# Side-chain swaps in a minibinder against a Mycoplasmatota PTS system protein

The target is a PTS system protein from Mycoplasmatota, possibly a single domain of it, and the binder is a 66-residue minibinder. Every structure and binding outcome here is computed rather than measured.

Target sequence: MTKKDKFNLVLLTIFTFGFCWLHWHLQNKKRKNIILGKKDLNISDAKSDELISLLGGVDNIISLSAKGSKLIVEVSDKNIVNVNQIKSKKIASGIMISTSKITLIMGEQAHSYAQKFNK

Starting design: GPEEAVFQFITYLTKVAVNNLDKPKEAVKEYIEDEASEFLERDLPDELSLFVIQSVKIIFEFIDNN

Co-folded model of the target and the binder:
Amino acid sequence: MTKKDKFNLVLLTIFTFGFCWLHWHLQNKKRKNIILGKKDLNISDAKSDELISLLGGVDNIISLSAKGSKLIVEVSDKNIVNVNQIKSKKIASGIMISTSKITLIMGEQAHSYAQKFNK
Amino acid sequence: GPEEAVFQFITYLTKVAVNNLDKPKEAVKEYIEDEASEFLERDLPDELSLFVIQSVKIIFEFIDNN
């Protein structure tokens, strides 16, 4: 396959599966929001300690801040972050890991975690 | 709008992947992760942010298979 063919195939895959995935995600979100879950935006010390531990402990966290629905965590060593447990415990709906930052898409709780951490 | 910005960003990342298949895969992935992490600091609807994350996964699968 040529580079142009590979480029077109990747874009087609992204926007084809992306549209299907987004449609399905929105339908599932609508079903899950039947009752106003949300209520308690207070994050317990246990929940905060759990996330801190999964992020590699307090010594691994350089900064932790909320921006909109995202918790942005600057870390010293991304390799000790327990990404699989963060996913399995459903703490975030999406995770992006980069060289020094971890972005957790978690909605309204992002500000609660940031506020608790920065006390 | 934010949809157009996402489309242009995904197109950019796809070009990076296709044009750097001769480079170490982990270096290309790390570059793409850093670029995506920076892009995700934008004030985007959650659905578009999740779409970017899913798009990066598809690009990484492409890199791994080529």

The binder's first and third helices lie against a helical, largely hydrophobic stretch of the target that includes Phe7, Val10, Ile14 and Phe15. Its second and third helices cover the target's strands around Met96 and Ile105, with polar contacts to target Ser69, Lys70, Ser98, Thr99 and Lys101.

Each candidate is built on the current lead, the best design so far, and compared with it.

## I10G and D34T

Swapping in I10G and D34T is predicted to weaken binding. In the starting design, binder Ile10 rests on target Ile14 and Phe15, while binder Asp34 hydrogen-bonds to target Thr99, including its backbone. The candidate cannot be placed reliably on the target. Glycine removes a hydrophobic side chain and threonine removes the carboxylate, so either could be responsible.

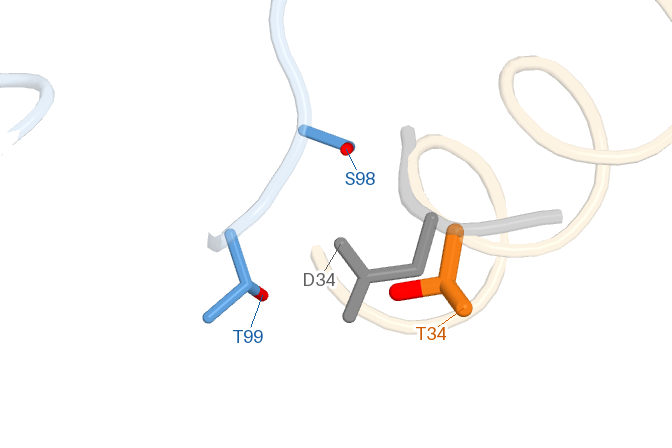
D34T beside target Ser98 and Thr99, with the old side chain gray, the new one orange and target residues blue. These views use one predicted model apiece and draw its polar contacts as dashes; only those that persist from model to model count as bonds in the text.

## E41A and D46R

The candidate with E41A and D46R ranks worse. Binder Glu41 ordinarily lies against target Ile72 and forms a salt bridge with Lys101, and binder Asp46 hydrogen-bonds to target Ser69 and touches Ile105. No trustworthy binding mode emerges. Losing both acids beside a lysine-rich surface is a plausible cause.

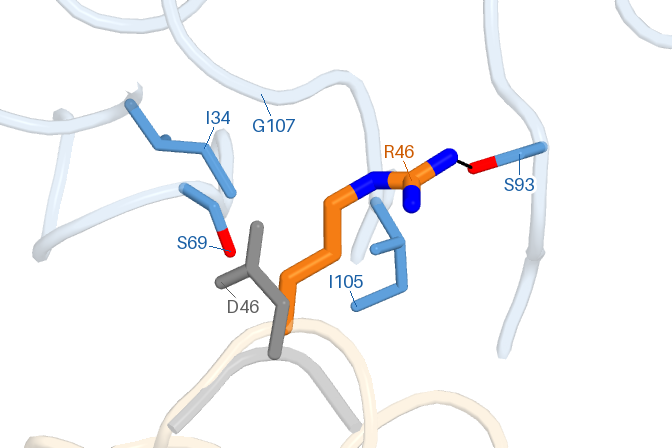
D46R with target Ser69, Ser93 and Ile105.

## K15L and L40K

K15L with L40K ranks far worse. Before the swaps, binder Lys15 leans on target Phe7 and binder Leu40 covers target Met96. The candidate's position is too uncertain to read new contacts, though a charged lysine seems a poor partner for methionine.

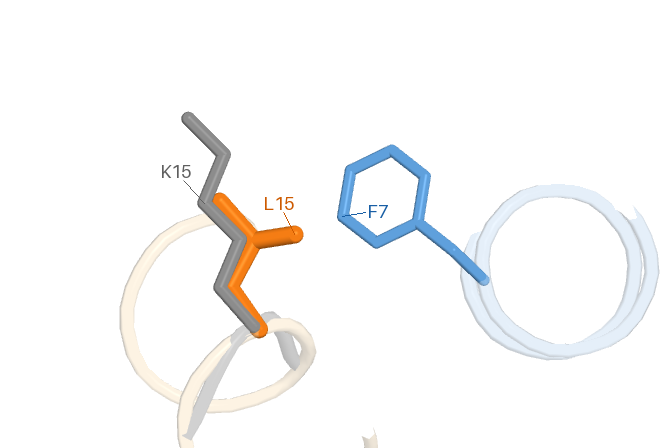
K15L near target Phe7, with the candidate overlaid on the earlier design's pose.

## A27P and F62M

Together, A27P and F62M are predicted to strengthen binding. Binder position 27, in the second helix, has no consistent target contact with either residue. In the third helix, Phe62 touches target Lys6 and Val10, whereas Met62 keeps only Val10. A flexible methionine may fit more easily, or proline may steady the binder's local shape, but the contacts do not explain the gain. Both swaps enter the current lead.

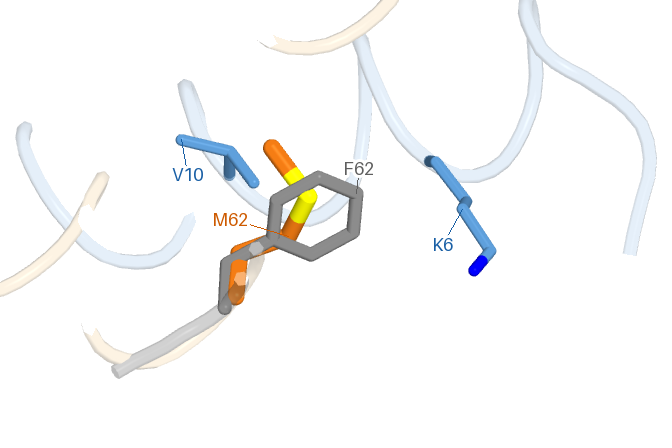
F62M beside target Lys6 and Val10.

## R42M and F51Y

With R42M and F51Y, the design ranks worse. Binder loop position 42 keeps its hydrogen bond to target Lys70, which uses the backbone. Binder Tyr51 retains phenylalanine's packing on target Ile14 and Gly18 and adds a hydrogen bond to the Ile14 backbone. Placing a hydroxyl in this nonpolar spot may cost more than the bond returns, although the lost arginine could also matter.

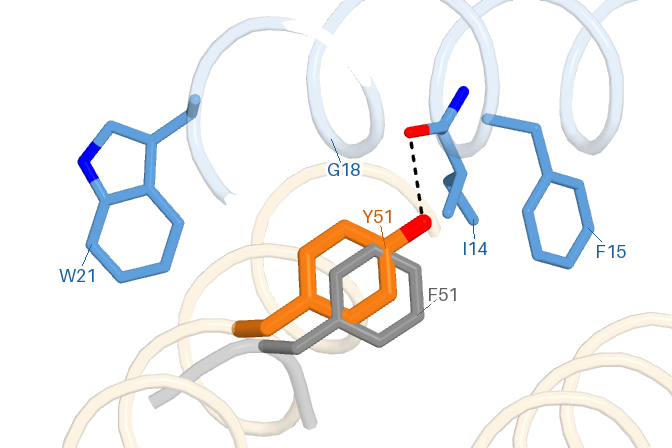
F51Y among target Ile14, Phe15, Gly18 and Trp21.

## D46P and E47D

The pair D46P and E47D is predicted to weaken binding. Binder Pro46 still touches target Ser69 but loses aspartate's hydrogen bond to it and the contact with Ile105. Binder Glu47 rests on target His25, while Asp47 hydrogen-bonds to it, touches Leu22 and forms a salt bridge with Lys29. Those additions may not make up for the losses at position 46.

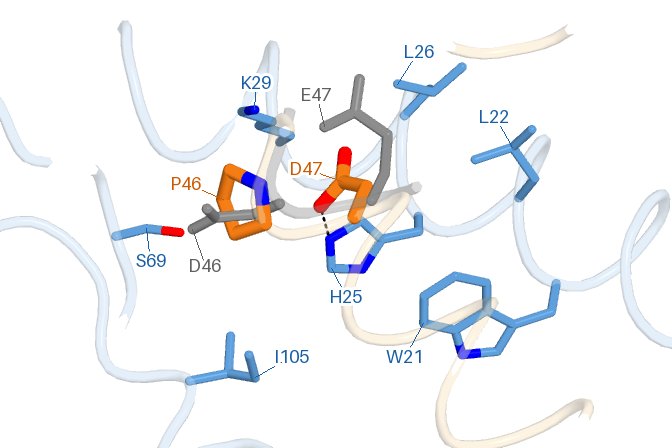
D46P and E47D with target Leu22, His25, Lys29, Ser69 and Ile105.

## D46R and F51N

Combining D46R with F51N ranks worse. Binder Arg46 trades the hydrogen bond to target Ser69 for one to Ser93 and leaves Ile105, which binder Ser49 now contacts. Binder Asn51 only grazes target Gly18 and Phe19, giving up the ring's packing on Ile14. A small polar residue probably leaves that hydrophobic surface poorly covered.

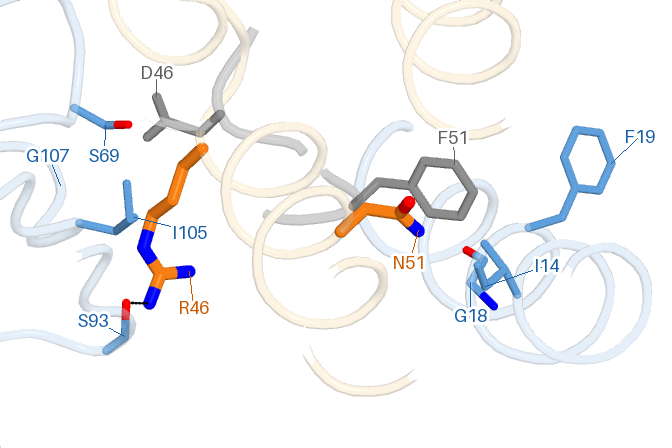
D46R and F51N with target Ile14, Gly18, Phe19, Ser69 and Ser93.

## L40I and E41R

Predicted binding weakens with L40I and E41R. Binder Ile40 stays on target Met96 and touches Lys70, but loses leucine's backbone hydrogen bond to that lysine. Binder Glu41 bridges target Lys67 and Lys101 in the current lead. Arg41 keeps the Ile72 contact and makes a backbone hydrogen bond to Lys67, yet puts positive charge beside Lys101, where repulsion is likely.

Nearby, binder Ser37 loses its hydrogen bond to target Ser98, and a backbone bond to target Lys70 shifts from binder Arg42 to Leu44.

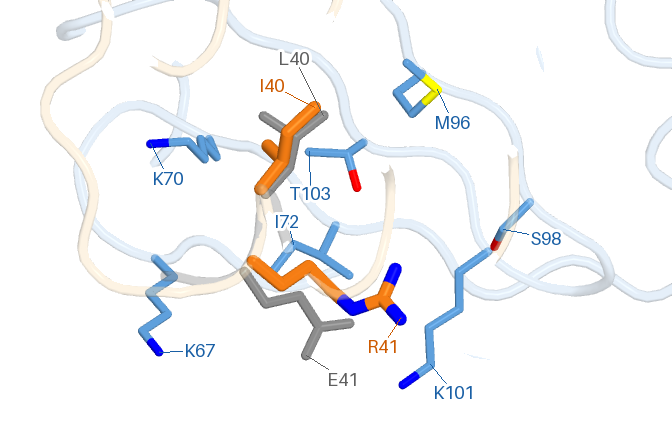
L40I and E41R with target Lys67, Lys70, Ile72, Met96 and Lys101.

## A5E and E33A

The candidate carrying A5E and E33A ranks better. Binder position 5, in the first helix, makes no lasting target contact before or after, and Ala33 sits against target Ser98 as Glu33 does. Alanine favors helices, as does an acid near a helix's start, so the benefit may lie within the binder; the contacts offer no explanation. This becomes the current lead.

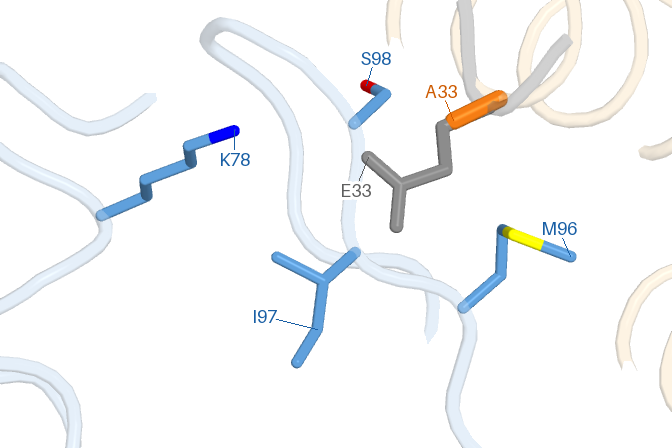
E33A near target Lys78, Met96, Ile97 and Ser98.

## E30S and I53W

E30S and I53W are predicted to weaken binding greatly. Binder position 30 skims target Thr99 either way. Binder Ile53 fits against target Gly94, Ile95, Met96 and Ile105. Trp53 reaches target Trp21 and hydrogen-bonds to the Ile95 backbone, but leaves Ile105. Binder Asp46 also loses Ile105 as Ser49 settles onto it, and binder Lys57 no longer sits close to target Lys87. The shifts suggest that tryptophan is too bulky here.

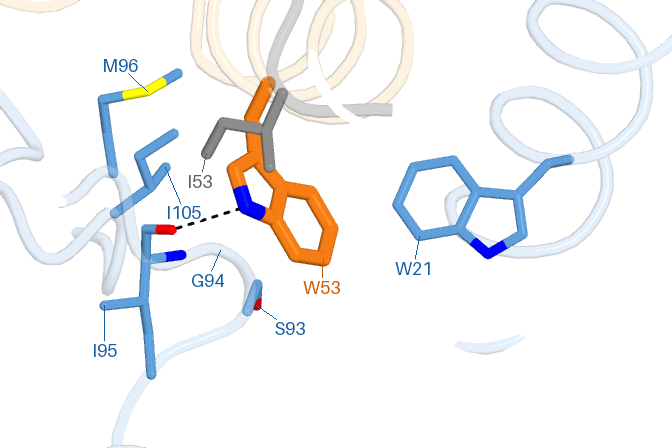
I53W among target Trp21, Gly94, Ile95, Met96 and Ile105.

## L44F and S49D

The swaps L44F and S49D rank worse. Binder loop position 44 has only marginal contact with target Lys70 in both designs. Binder Asp49 presses against target Lys70 and Ile105, which serine only brushes, and forms a salt bridge with the lysine. The contacts look favorable, so the cause is unclear; partly burying a carboxylate beside isoleucine is one possibility.

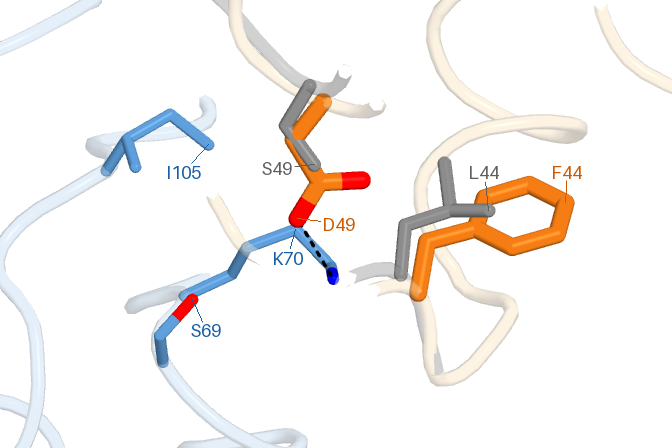
L44F and S49D with target Ser69, Lys70 and Ile105.

## E30H and E41L

Introducing E30H and E41L is predicted to weaken binding. Binder His30 lightly touches target Thr99, as glutamate does, and also Lys78. Binder Leu41 preserves the packing on target Ile72 but cannot form salt bridges with Lys67 and Lys101. Hydrophobic contact alone appears insufficient there.

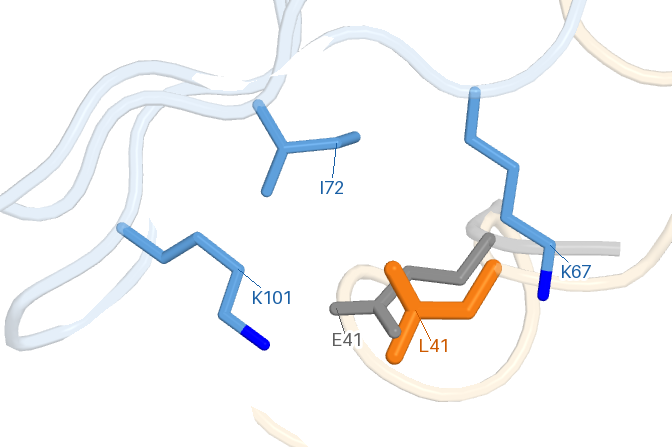
E41L with target Lys67, Ile72 and Lys101.

## E41K and L44I

With E41K and L44I, the candidate ranks far worse. Binder Lys41 lies along target Lys67 and Ile72, replacing the salt bridges with a like charge near Lys101. Binder Ile44 remains at the fringe of target Lys70, and binder Leu40 gains contact with target Thr103. The charge reversal is the likelier cause.

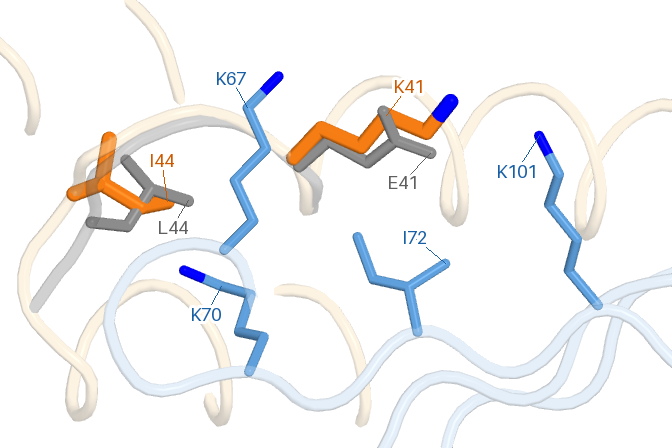
E41K and L44I with target Lys67, Lys70, Ile72 and Lys101.

## S37D and L50I

A large drop in predicted binding follows S37D and L50I. Binder Ser37 only just meets target Met96, Ser98, Lys101 and Thr103. Asp37 packs more closely, hydrogen-bonds to Ser98 and Thr103 and forms a salt bridge with Lys101. Binder Ile50 keeps leucine's target partners, Trp21, Ser93 and Ile105. The contacts do not account for the drop, though crowding at position 37 or isoleucine's different branching could.

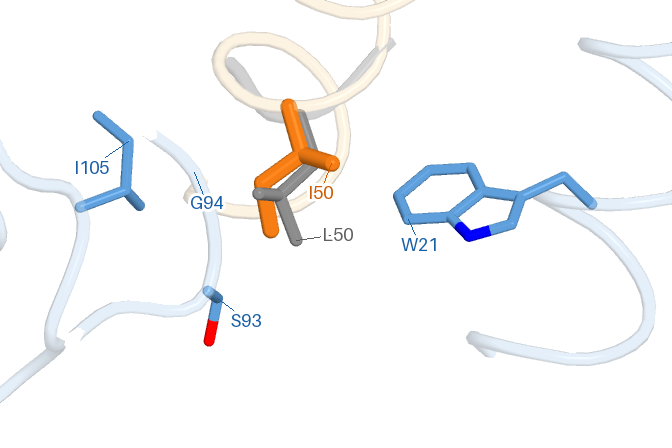
L50I with target Trp21, Ser93, Gly94 and Ile105.

## I10V and S37I

I10V paired with S37I ranks far worse. Binder Val10 keeps target Ile14 and adds Phe15. Binder Ile37 turns serine's light contacts into close packing, extending to target Ile97 and Ile102. Meanwhile, binder Glu41 exchanges its salt bridge with target Lys67 for a backbone hydrogen bond. Both larger residues tried at position 37 accompany steep losses, suggesting limited room.

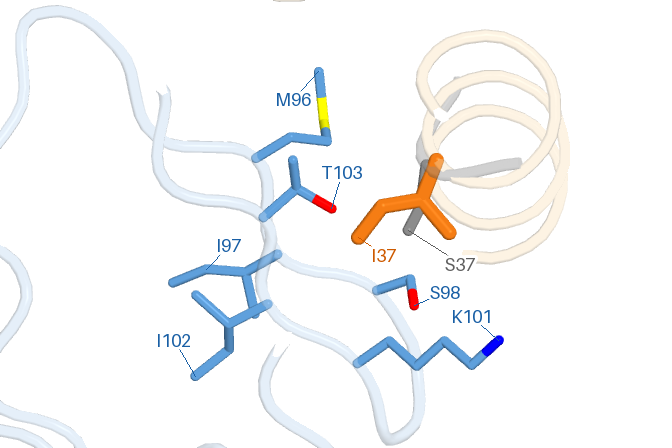
S37I with target Met96, Ile97, Ser98, Lys101 and Thr103.

## K15R and E41D

The combination of K15R and E41D ranks worse. Binder Arg15 rests more fully on target Phe7 than lysine does. Binder Asp41 keeps the salt bridge to target Lys101, but loses Ile72 and holds Lys67 only through a backbone hydrogen bond. Glutamate's length seems to matter along with its charge.

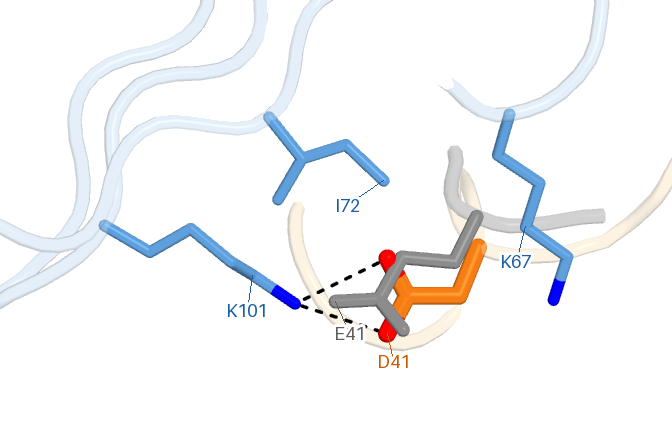
E41D with target Lys67, Ile72 and Lys101.

## E30N and E47P

E30N and E47P are predicted to strengthen binding. Binder Asn30 remains peripheral, grazing target Thr99 and now Lys78. Binder Glu47 scarcely meets target Trp21 and His25, whereas Pro47 packs against both. Proline suits aromatic faces and is well tolerated at the start of a helix, which may explain the gain, though neither swap is tested alone. Both join the current lead.

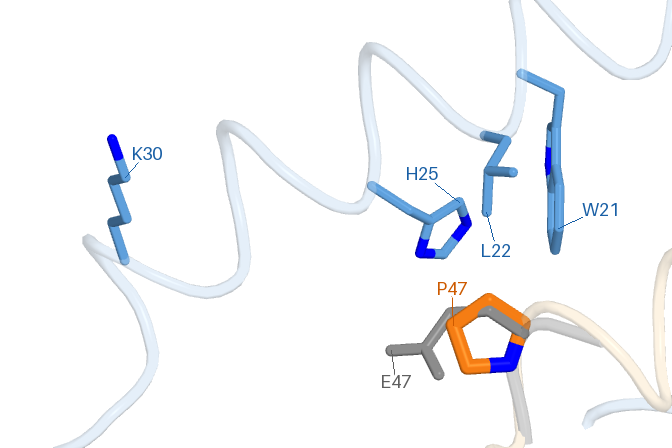
E47P with target Trp21, Leu22 and His25.

## F7A and P24D

The candidate with F7A and P24D ranks about the same. Binder Ala7 still contacts target Phe15, as the phenylalanine does, and binder loop position 24 has no stable target contact in either form. The ring at position 7 may be dispensable. The current lead stays unchanged.

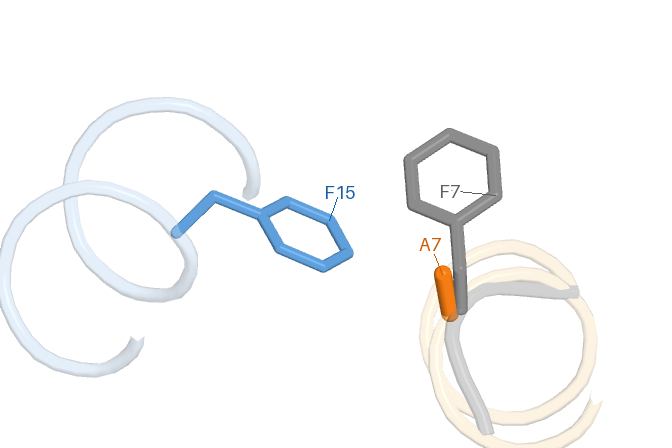
F7A beside target Phe15.

## The final design

The best design carries A5E, A27P, E30N, E33A, E47P and F62M. It ranks far better than the starting design, and its interface is predicted with confidence.

Final sequence: GPEEEVFQFITYLTKVAVNNLDKPKEPVKNYIADEASEFLERDLPDPLSLFVIQSVKIIFEMIDNN

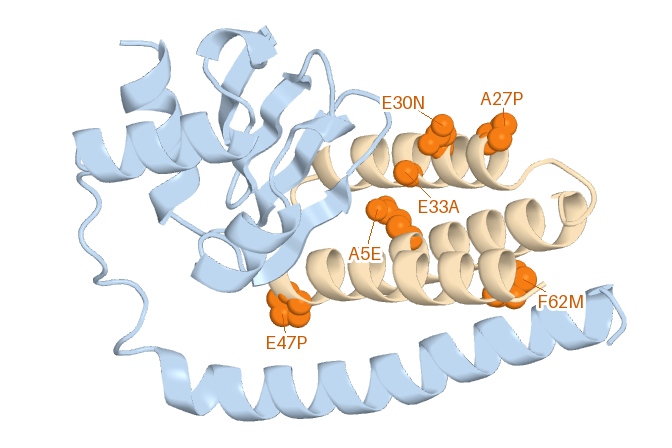
The final complex, with the target pale blue, the binder pale orange and side chains that differ from the start as orange spheres.

## What this target wants from a binder

Because all swaps come in pairs, preferences at single positions are inferences. On the target's helical face, the predictions favor nonpolar coverage: binder Ile10, Phe51, Ile58 and Ile59 around target Ile14, binder Met62 on target Val10, and binder Pro47 against target Trp21 and His25. Binder Thr11, Thr14 and Val18 cover target Phe7, though they remain untested.

Over the strands, the predictions favor medium-sized aliphatic side chains, with binder Leu40 and Ile53 on target Met96 and binder Leu50 and Ile53 on target Ile105. Serine appears to suit binder positions 37 and 49.

The best-supported polar preference is binder Glu41, which reaches target Lys67 and Lys101 while lying on Ile72; every candidate that replaces it ranks worse. The predictions also favor keeping binder Asp46 at target Ser69 and, on thinner evidence, binder Asp34 at target Thr99.

They argue against positive charge at binder positions 40, 41 and 46, extra bulk at 37 and 53, and polar groups at 51. Several candidates gain hydrogen bonds or salt bridges and still rank worse, so preserving the existing fit looks more valuable than adding contacts.